The target is a thioredoxin domain-containing protein from Enterococcus.

Target sequence: MEKLSMVQESLSNEANNVVFISSETCSICHVDEPKVRKLAKEASIPFHHLDILHEPELAGFFEVLTVPAVLVYHDGKEIARQARFIDFTTLNELLQQLPKDSETTDYQTLFGEQ

Starting antibody Fv, with heavy (HC) and light (LC) chains each numbered sequentially: VH: QVQLQESGPGLVKPSETLSLTCTVSGFLDKKDYIHWVRQAPGKGLEWLGVIDLNGDTIYNTPFTSRLTISVDTSKNQFSLKLSSVTAADTAVYYCARDVFFVIYHWGQGTLVTVSS VL: EIVLTQSPDFQSVTPKEKVTITCRASQSVLSFLHWYQQKPDQSPKLLIKHASTLMSGIPSRFSGSGSGTDFTLTINSLEAEDAATYYCQQDLSDPLTFGQGTKLEIK

Backbone model:
């Protein structure tokens, strides 16, 4: 049930979303997926797992240059991404700081003050 | 612009540890990944591993027990150590930087010969 | 591990000829395949990224095509300076792997 159209619907309907993009031939993706899923669950954020070998158009749609890729969405917009080496500490800090509702958020305040 | 220079001893005795340094000049940021690739004389390219500025590594499977790649960000230096070497480890060793995950900038390489 | 098999291993060619080098992946790499040129005693040089994107400064006689498992590097009018060994490389799957190389020599 994780087709691109259903993920896009979740991106429109949920305040926050985490998208994990992998391929079945990627061994590091196997290790990192459960870690990202756990962080999203702890933050009460919907988690989506997509495989670019099964849906090649995902590489173009999400502009994926390598796998694994973790994309974070707020109010239907991508606000952060990491790829290949995932910094779980930085990811967790971001997910814990996101507003739980679709209220107006100043993205510069969340990311640009670093 | 980024420039890479490999250095280390050119001759290593069997069973000892091969130790190389890659000095990177120019600007580095969190997205800089450094790869190590080697090439035995007259042979093809063999990827050894990659490291980011946080020190996180991925190694090619045959080397996981013998290879250590590390970084000293205060000196912009990346190190490779390969333990228990044999003649099969004789090669030109390259460090290389990727640009958006594609290996692009290469050092000139340094020949390491494993011989008694 | 994804194995890249190049063909041919070696080719002796005449200047001005069209040269085609192929790379076959043991599993799909989508378009995550790159081509390198290595002249004797030099470091590899990236020619083409992502199957078909020609790098800045590389002559237009070079082109790449393919996706999935079958890829081609083409030199449309070979020049003497193109004598080198050519490698394909994939980075979709760990470990990153190179093809065995294709050596071009001038007749």

All structures and binding effects described here are computed predictions rather than measurements.

## HC position 35

For H to D at HC position 35, predicted binding is lower. The histidine only grazes target R84, and although aspartate might seem a natural partner for an arginine, the mutant cannot be placed reliably on the target. The starting design remains the incumbent.

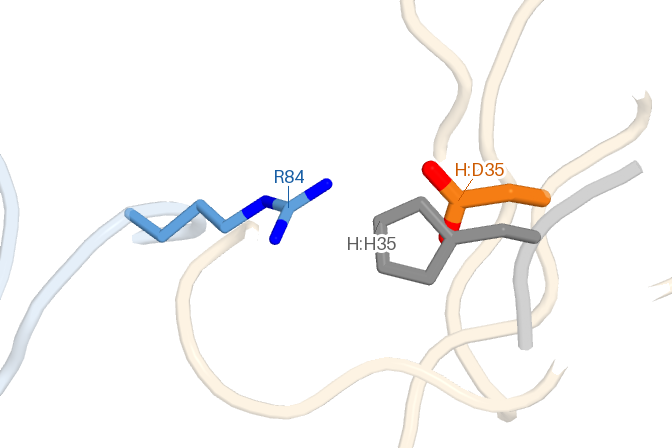
H to D at HC position 35 near target R84, with the old side chain gray, the new one orange and target residues blue. Each close-up shows one of several predicted models, with close polar atoms joined by dashes; the text follows the consensus of the predictions, so the two can differ.

## LC position 93

In silico, S to Q at LC position 93 greatly improves affinity. Serine rests against target T25 and hydrogen-bonds to its backbone. Glutamine keeps that bond, adds others to target S23 and T25, and packs against C26, probably thanks to its longer reach. LC Q27 also engages target T25, while some packing on target L53 and L65 is lost. This mutant becomes the incumbent.

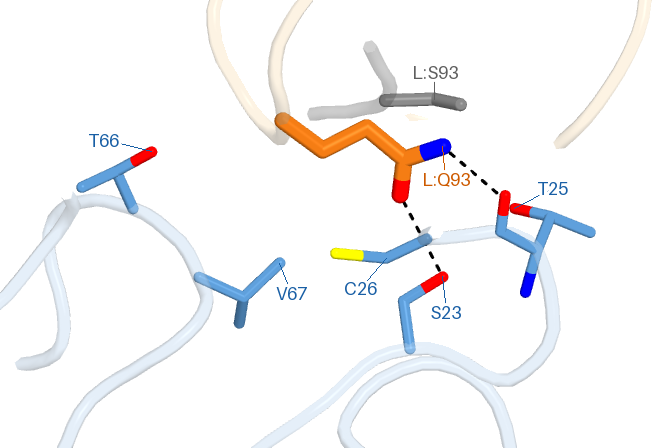
S to Q at LC position 93, with target S23, T25 and C26.

## HC position 101

Here's the takeaway for F to S at HC position 101: predicted binding deteriorates sharply. The phenylalanine lies against target L65, T66, A83 and R84. A small, polar serine presumably cannot fill that space, and no dependable complex emerges.

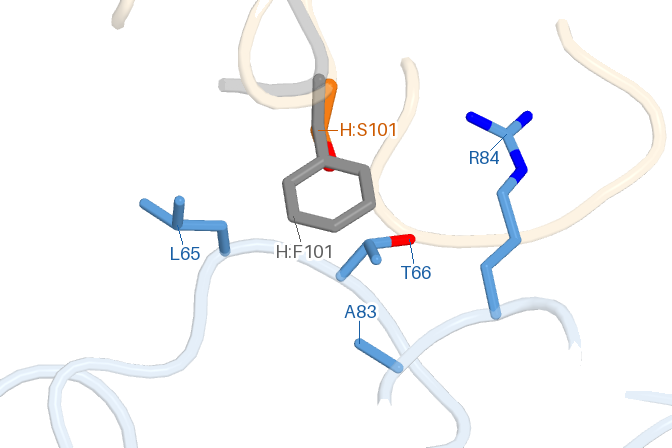
F to S at HC position 101, with target L65, T66, A83 and R84.

## LC position 32

For F to W at LC position 32, modelled binding is much lower. Phenylalanine touches target A59, V64 and L65; tryptophan gives up A59 and adds I52, T66 and V67. However, LC Q27 loses target T25 and HC I58 loses target R84, suggesting that the larger ring disturbs the fit elsewhere.

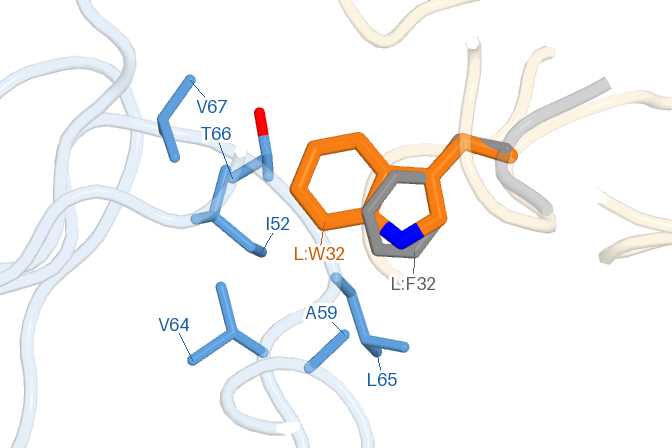
F to W at LC position 32, with target I52, A59 and V64 through V67.

## HC position 52

With D to N at HC position 52, computed affinity improves over the incumbent. Both side chains pack against target F85, and LC F32 loses target V64, so the contacts do not explain the gain. A neutral amide may be easier to bury beside a nonpolar ring than a carboxylate. The change is carried forward with LC Q93.

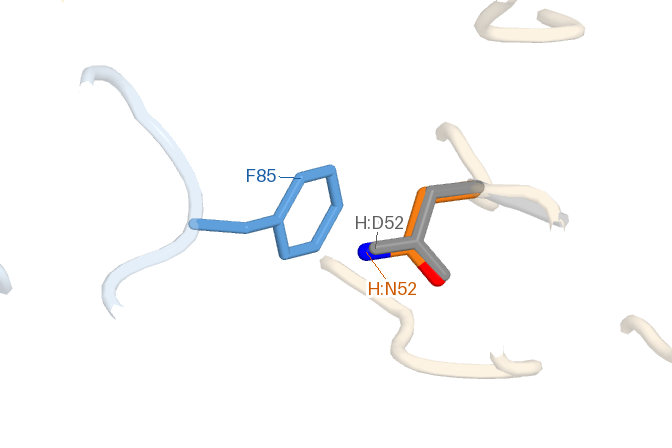
D to N at HC position 52, beside target F85.

## LC position 30

The takeaway for L to Y at LC position 30 is that expected binding deteriorates badly. Leucine sits against target I52 and P56, whereas the mutant has no trustworthy bound arrangement. Tyrosine may be too bulky for this nonpolar patch.

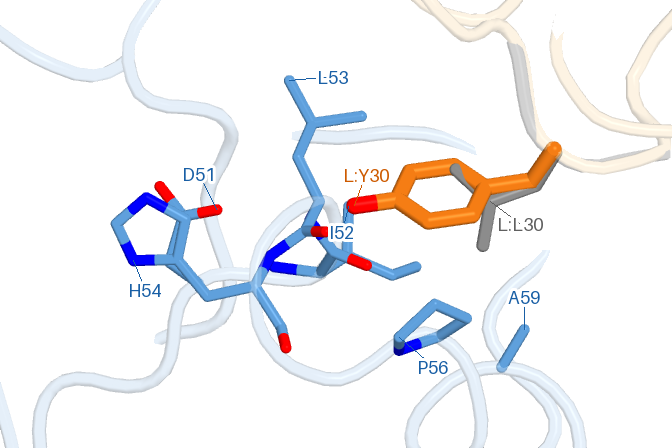
L to Y at LC position 30, overlaid on the incumbent's pose near target I52, L53 and P56.

## HC position 58

For I to E at HC position 58, predicted binding is lower. Isoleucine contacts target I28, R84 and F85. Glutamate retains I28 and F85 but loses the arginine despite its opposite charge. Those hydrophobic neighbours probably make a poor setting for an acid.

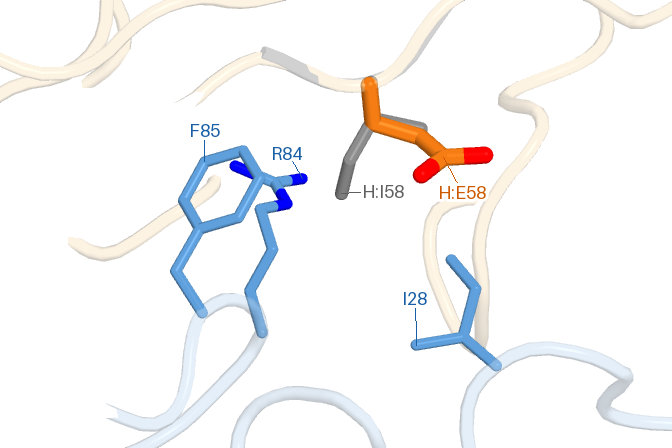
I to E at HC position 58, with target I28, R84 and F85.

## HC position 57 and LC position 28

In silico, T to L at HC position 57 with S to W at LC position 28 causes a steep decline in affinity. Both sites stay peripheral: the HC residue skims target F85, and the LC residue skims target L53 and now P56. Elsewhere, HC V50 loses target F85, and target R84 loses its packing with HC I58 and its salt bridge with HC D98. Either change could be responsible.

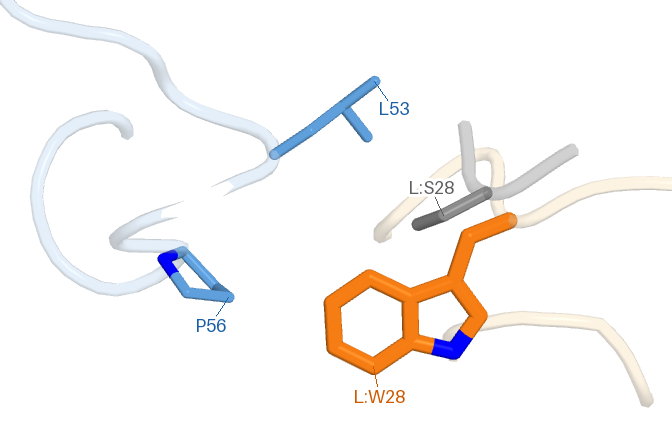
S to W at LC position 28, near target L53 and P56.

## LC position 93 again

Here's the takeaway for Q to T at LC position 93: modelled binding deteriorates greatly. Of glutamine's network with target S23, T25 and C26, threonine keeps only hydrogen bonding to T25. Like serine, it seems too short. LC Q27 also loses target T25 and HC D98 its bridge to target R84, and renewed packing on target L53 and L65 does not compensate.

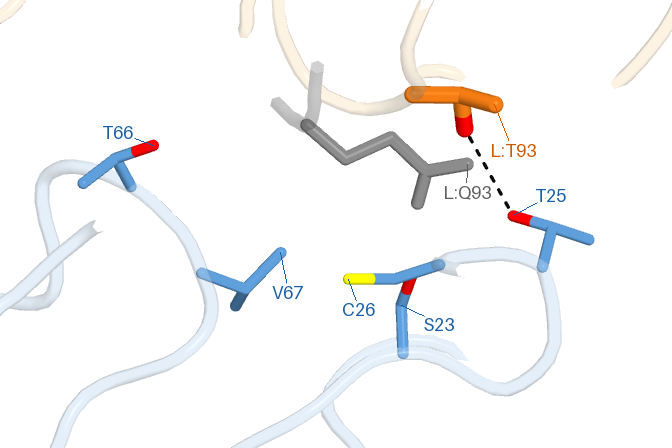
Q to T at LC position 93, with target S23, T25 and C26.

## HC position 101 and LC position 28

For F to M at HC position 101 with S to R at LC position 28, computed binding is lower. Methionine keeps target L65, T66 and R84 but loses A83. Arginine turns a glancing contact with target L53 into packing and a hydrogen bond to its backbone. Losing the ring may outweigh that gain, though the two effects cannot be separated.

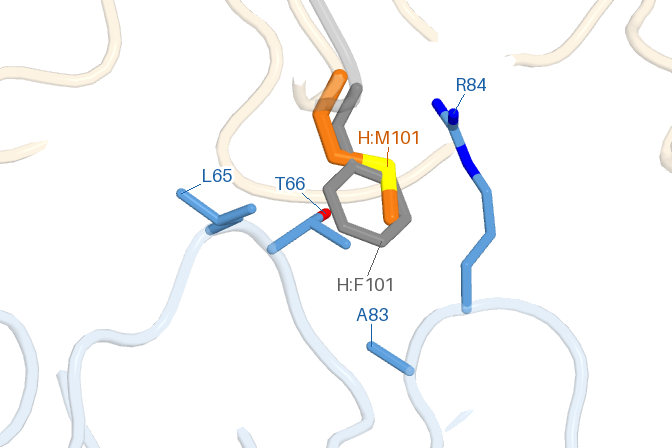
F to M at HC position 101, with target L65, T66, A83 and R84.

## HC position 30 and LC position 28

With K to Y at HC position 30 and S to Y at LC position 28, predicted affinity falls far below the incumbent's. The lysine rests on target Q114 and hydrogen-bonds to its backbone, whereas its replacement finds no lasting contact. The LC tyrosine merely brushes target L53 and P56, and HC I58 loses target R84. Neither change can be blamed alone.

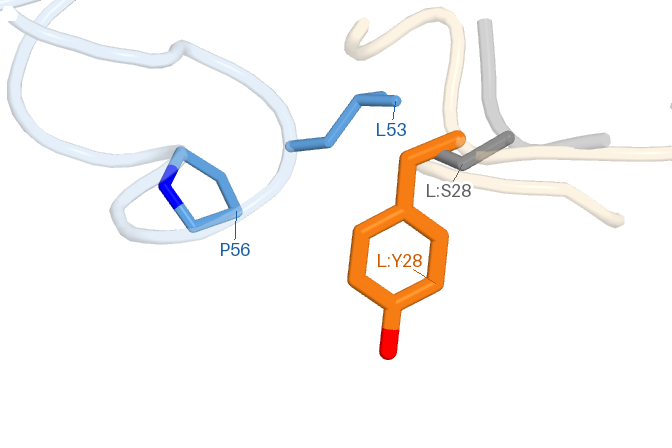
S to Y at LC position 28, near target L53 and P56.

## HC position 33

The takeaway for Y to I at HC position 33 is that expected binding deteriorates. In the incumbent, tyrosine lies against target R84 and F85. The shorter isoleucine reaches only F85, which suggests that engaging the arginine matters here.

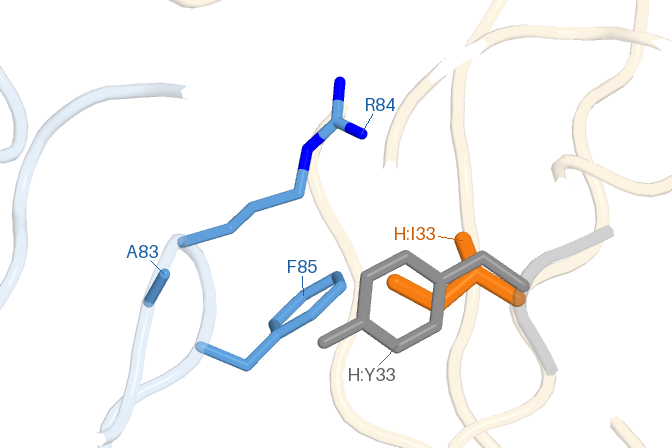
Y to I at HC position 33, with target A83, R84 and F85.

## LC position 91

For D to M at LC position 91, predicted binding is steady. Both residues hydrogen-bond to target T66 through their own backbone, which probably explains the tolerance. HC I58 loses target R84 at no evident cost, so that contact alone is unlikely to decide an outcome. The incumbent stays.

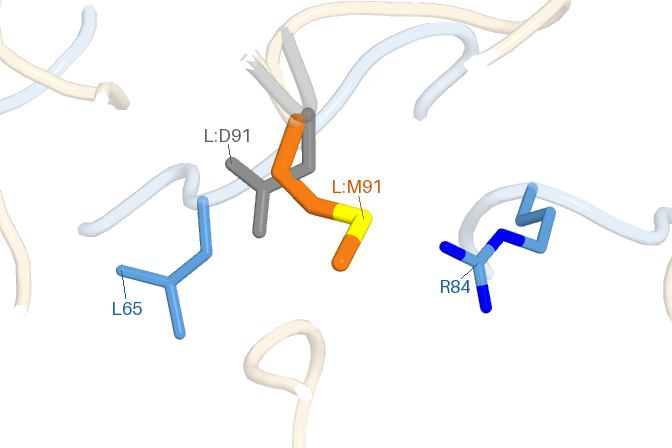
D to M at LC position 91, with target L65 and R84.

## HC position 58 again

In silico, I to P at HC position 58 sharply reduces affinity. Isoleucine spans target I28, R84 and F85, but the mutant yields no reliable binding mode. Proline restricts the backbone and lacks an amide hydrogen, so it may distort this part of CDR-H2.

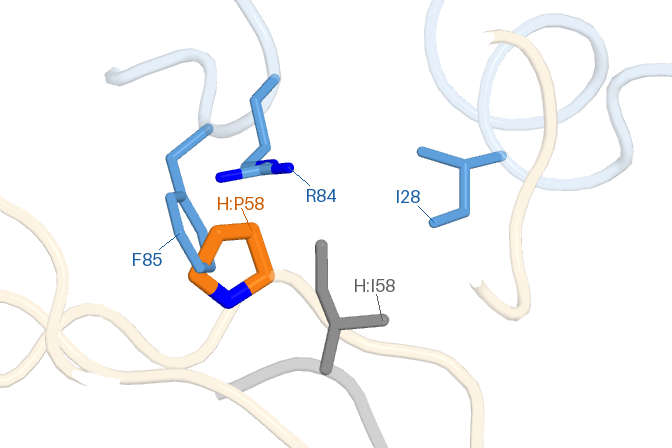
I to P at HC position 58, overlaid on the incumbent's pose near target I28, R84 and F85.

## LC positions 28 and 32

Here's the takeaway for S to N at LC position 28 with F to L at LC position 32: modelled binding holds steady. Asparagine settles against target L53, which serine hardly reaches, and leucine preserves phenylalanine's contact with target L65. A ring may be unnecessary here, although the changes could offset each other. Neither is kept.

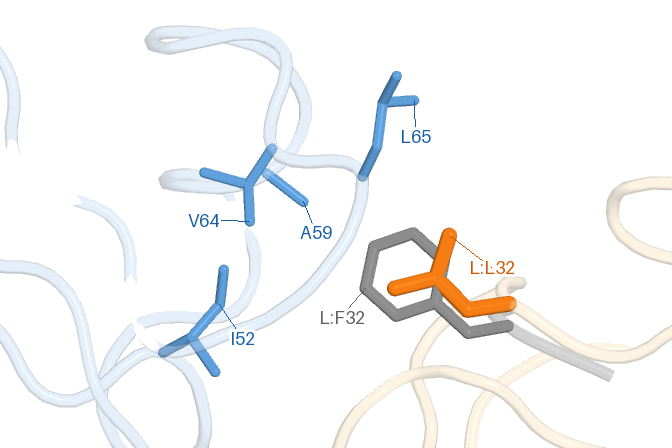
F to L at LC position 32, with target I52, A59, V64 and L65.

## HC position 101 again

For F to Q at HC position 101, computed binding is much lower. Glutamine holds target L65 and T66 but loses A83 and R84, and HC I58 also parts from that arginine. Together with the serine and methionine mutants, this suggests a preference for a broad hydrophobic side chain.

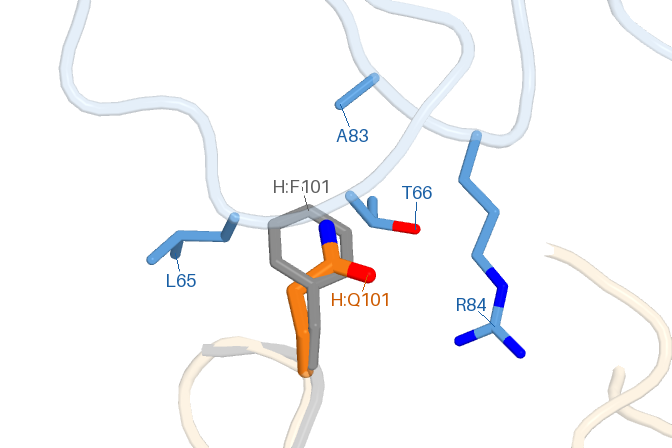
F to Q at HC position 101, with target L65, T66, A83 and R84.

## HC positions 33 and 100

With Y to E at HC position 33 and F to R at HC position 100, predicted affinity improves over the incumbent. Glutamate keeps target F85 and replaces packing against target R84 with a salt bridge. The new arginine lies against target L65, which phenylalanine only grazes, and LC F32 regains target V64. Charge pairing plausibly helps, but neither change is tested alone. Both are carried forward.

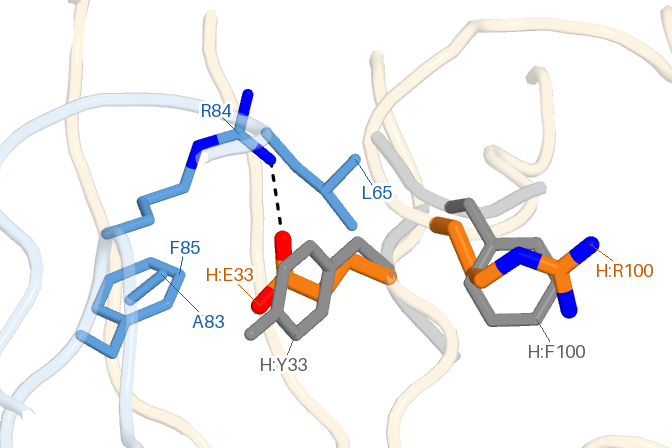
Y to E at HC position 33 and F to R at HC position 100, with target L65, R84 and F85.

## LC positions 30 and 96

The takeaway for L to I at LC position 30 with L to R at LC position 96 is that expected binding holds steady. Isoleucine preserves the packing on target I52 and P56. Arginine, replacing a leucine that scarcely meets target R84, hydrogen-bonds to target T66 but brings a like charge close to R84. These effects may cancel, and the incumbent stays.

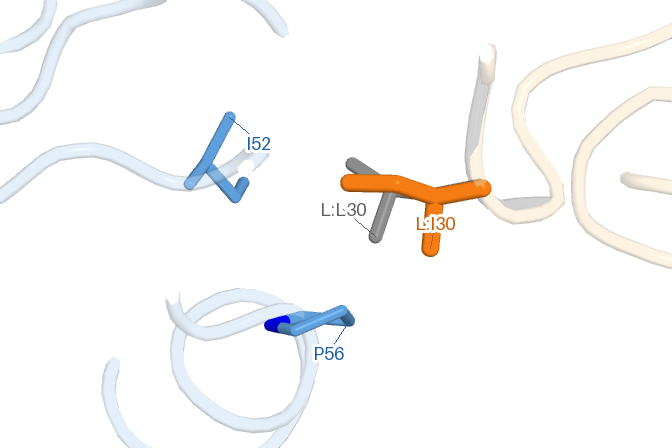
L to I at LC position 30, with target I52 and P56.

## What this target wants

The best design combines S to Q at LC position 93, D to N at HC position 52, Y to E at HC position 33 and F to R at HC position 100. Its interface is confidently modelled, and its predicted binding is far better than the starting design's.

Final sequences: VH: QVQLQESGPGLVKPSETLSLTCTVSGFLDKKDEIHWVRQAPGKGLEWLGVINLNGDTIYNTPFTSRLTISVDTSKNQFSLKLSSVTAADTAVYYCARDVRFVIYHWGQGTLVTVSS VL: EIVLTQSPDFQSVTPKEKVTITCRASQSVLSFLHWYQQKPDQSPKLLIKHASTLMSGIPSRFSGSGSGTDFTLTINSLEAEDAATYYCQQDLQDPLTFGQGTKLEIK

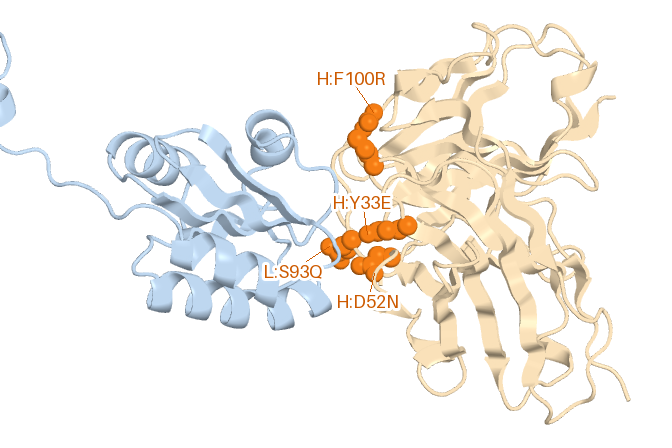
The final complex, with the target pale blue, the binder pale orange and side chains that differ from the start as orange spheres.

At the target's S23 to C26 loop, the predictions favor glutamine at LC position 93 over shorter polar residues, with LC Q27 in support. Across target L65, T66, A83 and R84, they favor the aromatic ring of HC F101. Around target F85, they prefer hydrophobic HC I58 and neutral HC N52 to acids at those positions, while target R84 pairs with acidic HC E33, HC D98 and LC D94.

Moderately sized hydrophobic residues suit LC positions 30 and 32, facing target I52, P56, V64 and L65, and the backbone at LC positions 91 and 92 holds target T66 and V67. The predictions argue against larger rings at LC positions 30 and 32, polar replacements for HC F101, proline at HC position 58, isoleucine at HC position 33 and aspartate at HC position 35. Aromatics at LC position 28 are also suspect, though they appear only alongside other changes.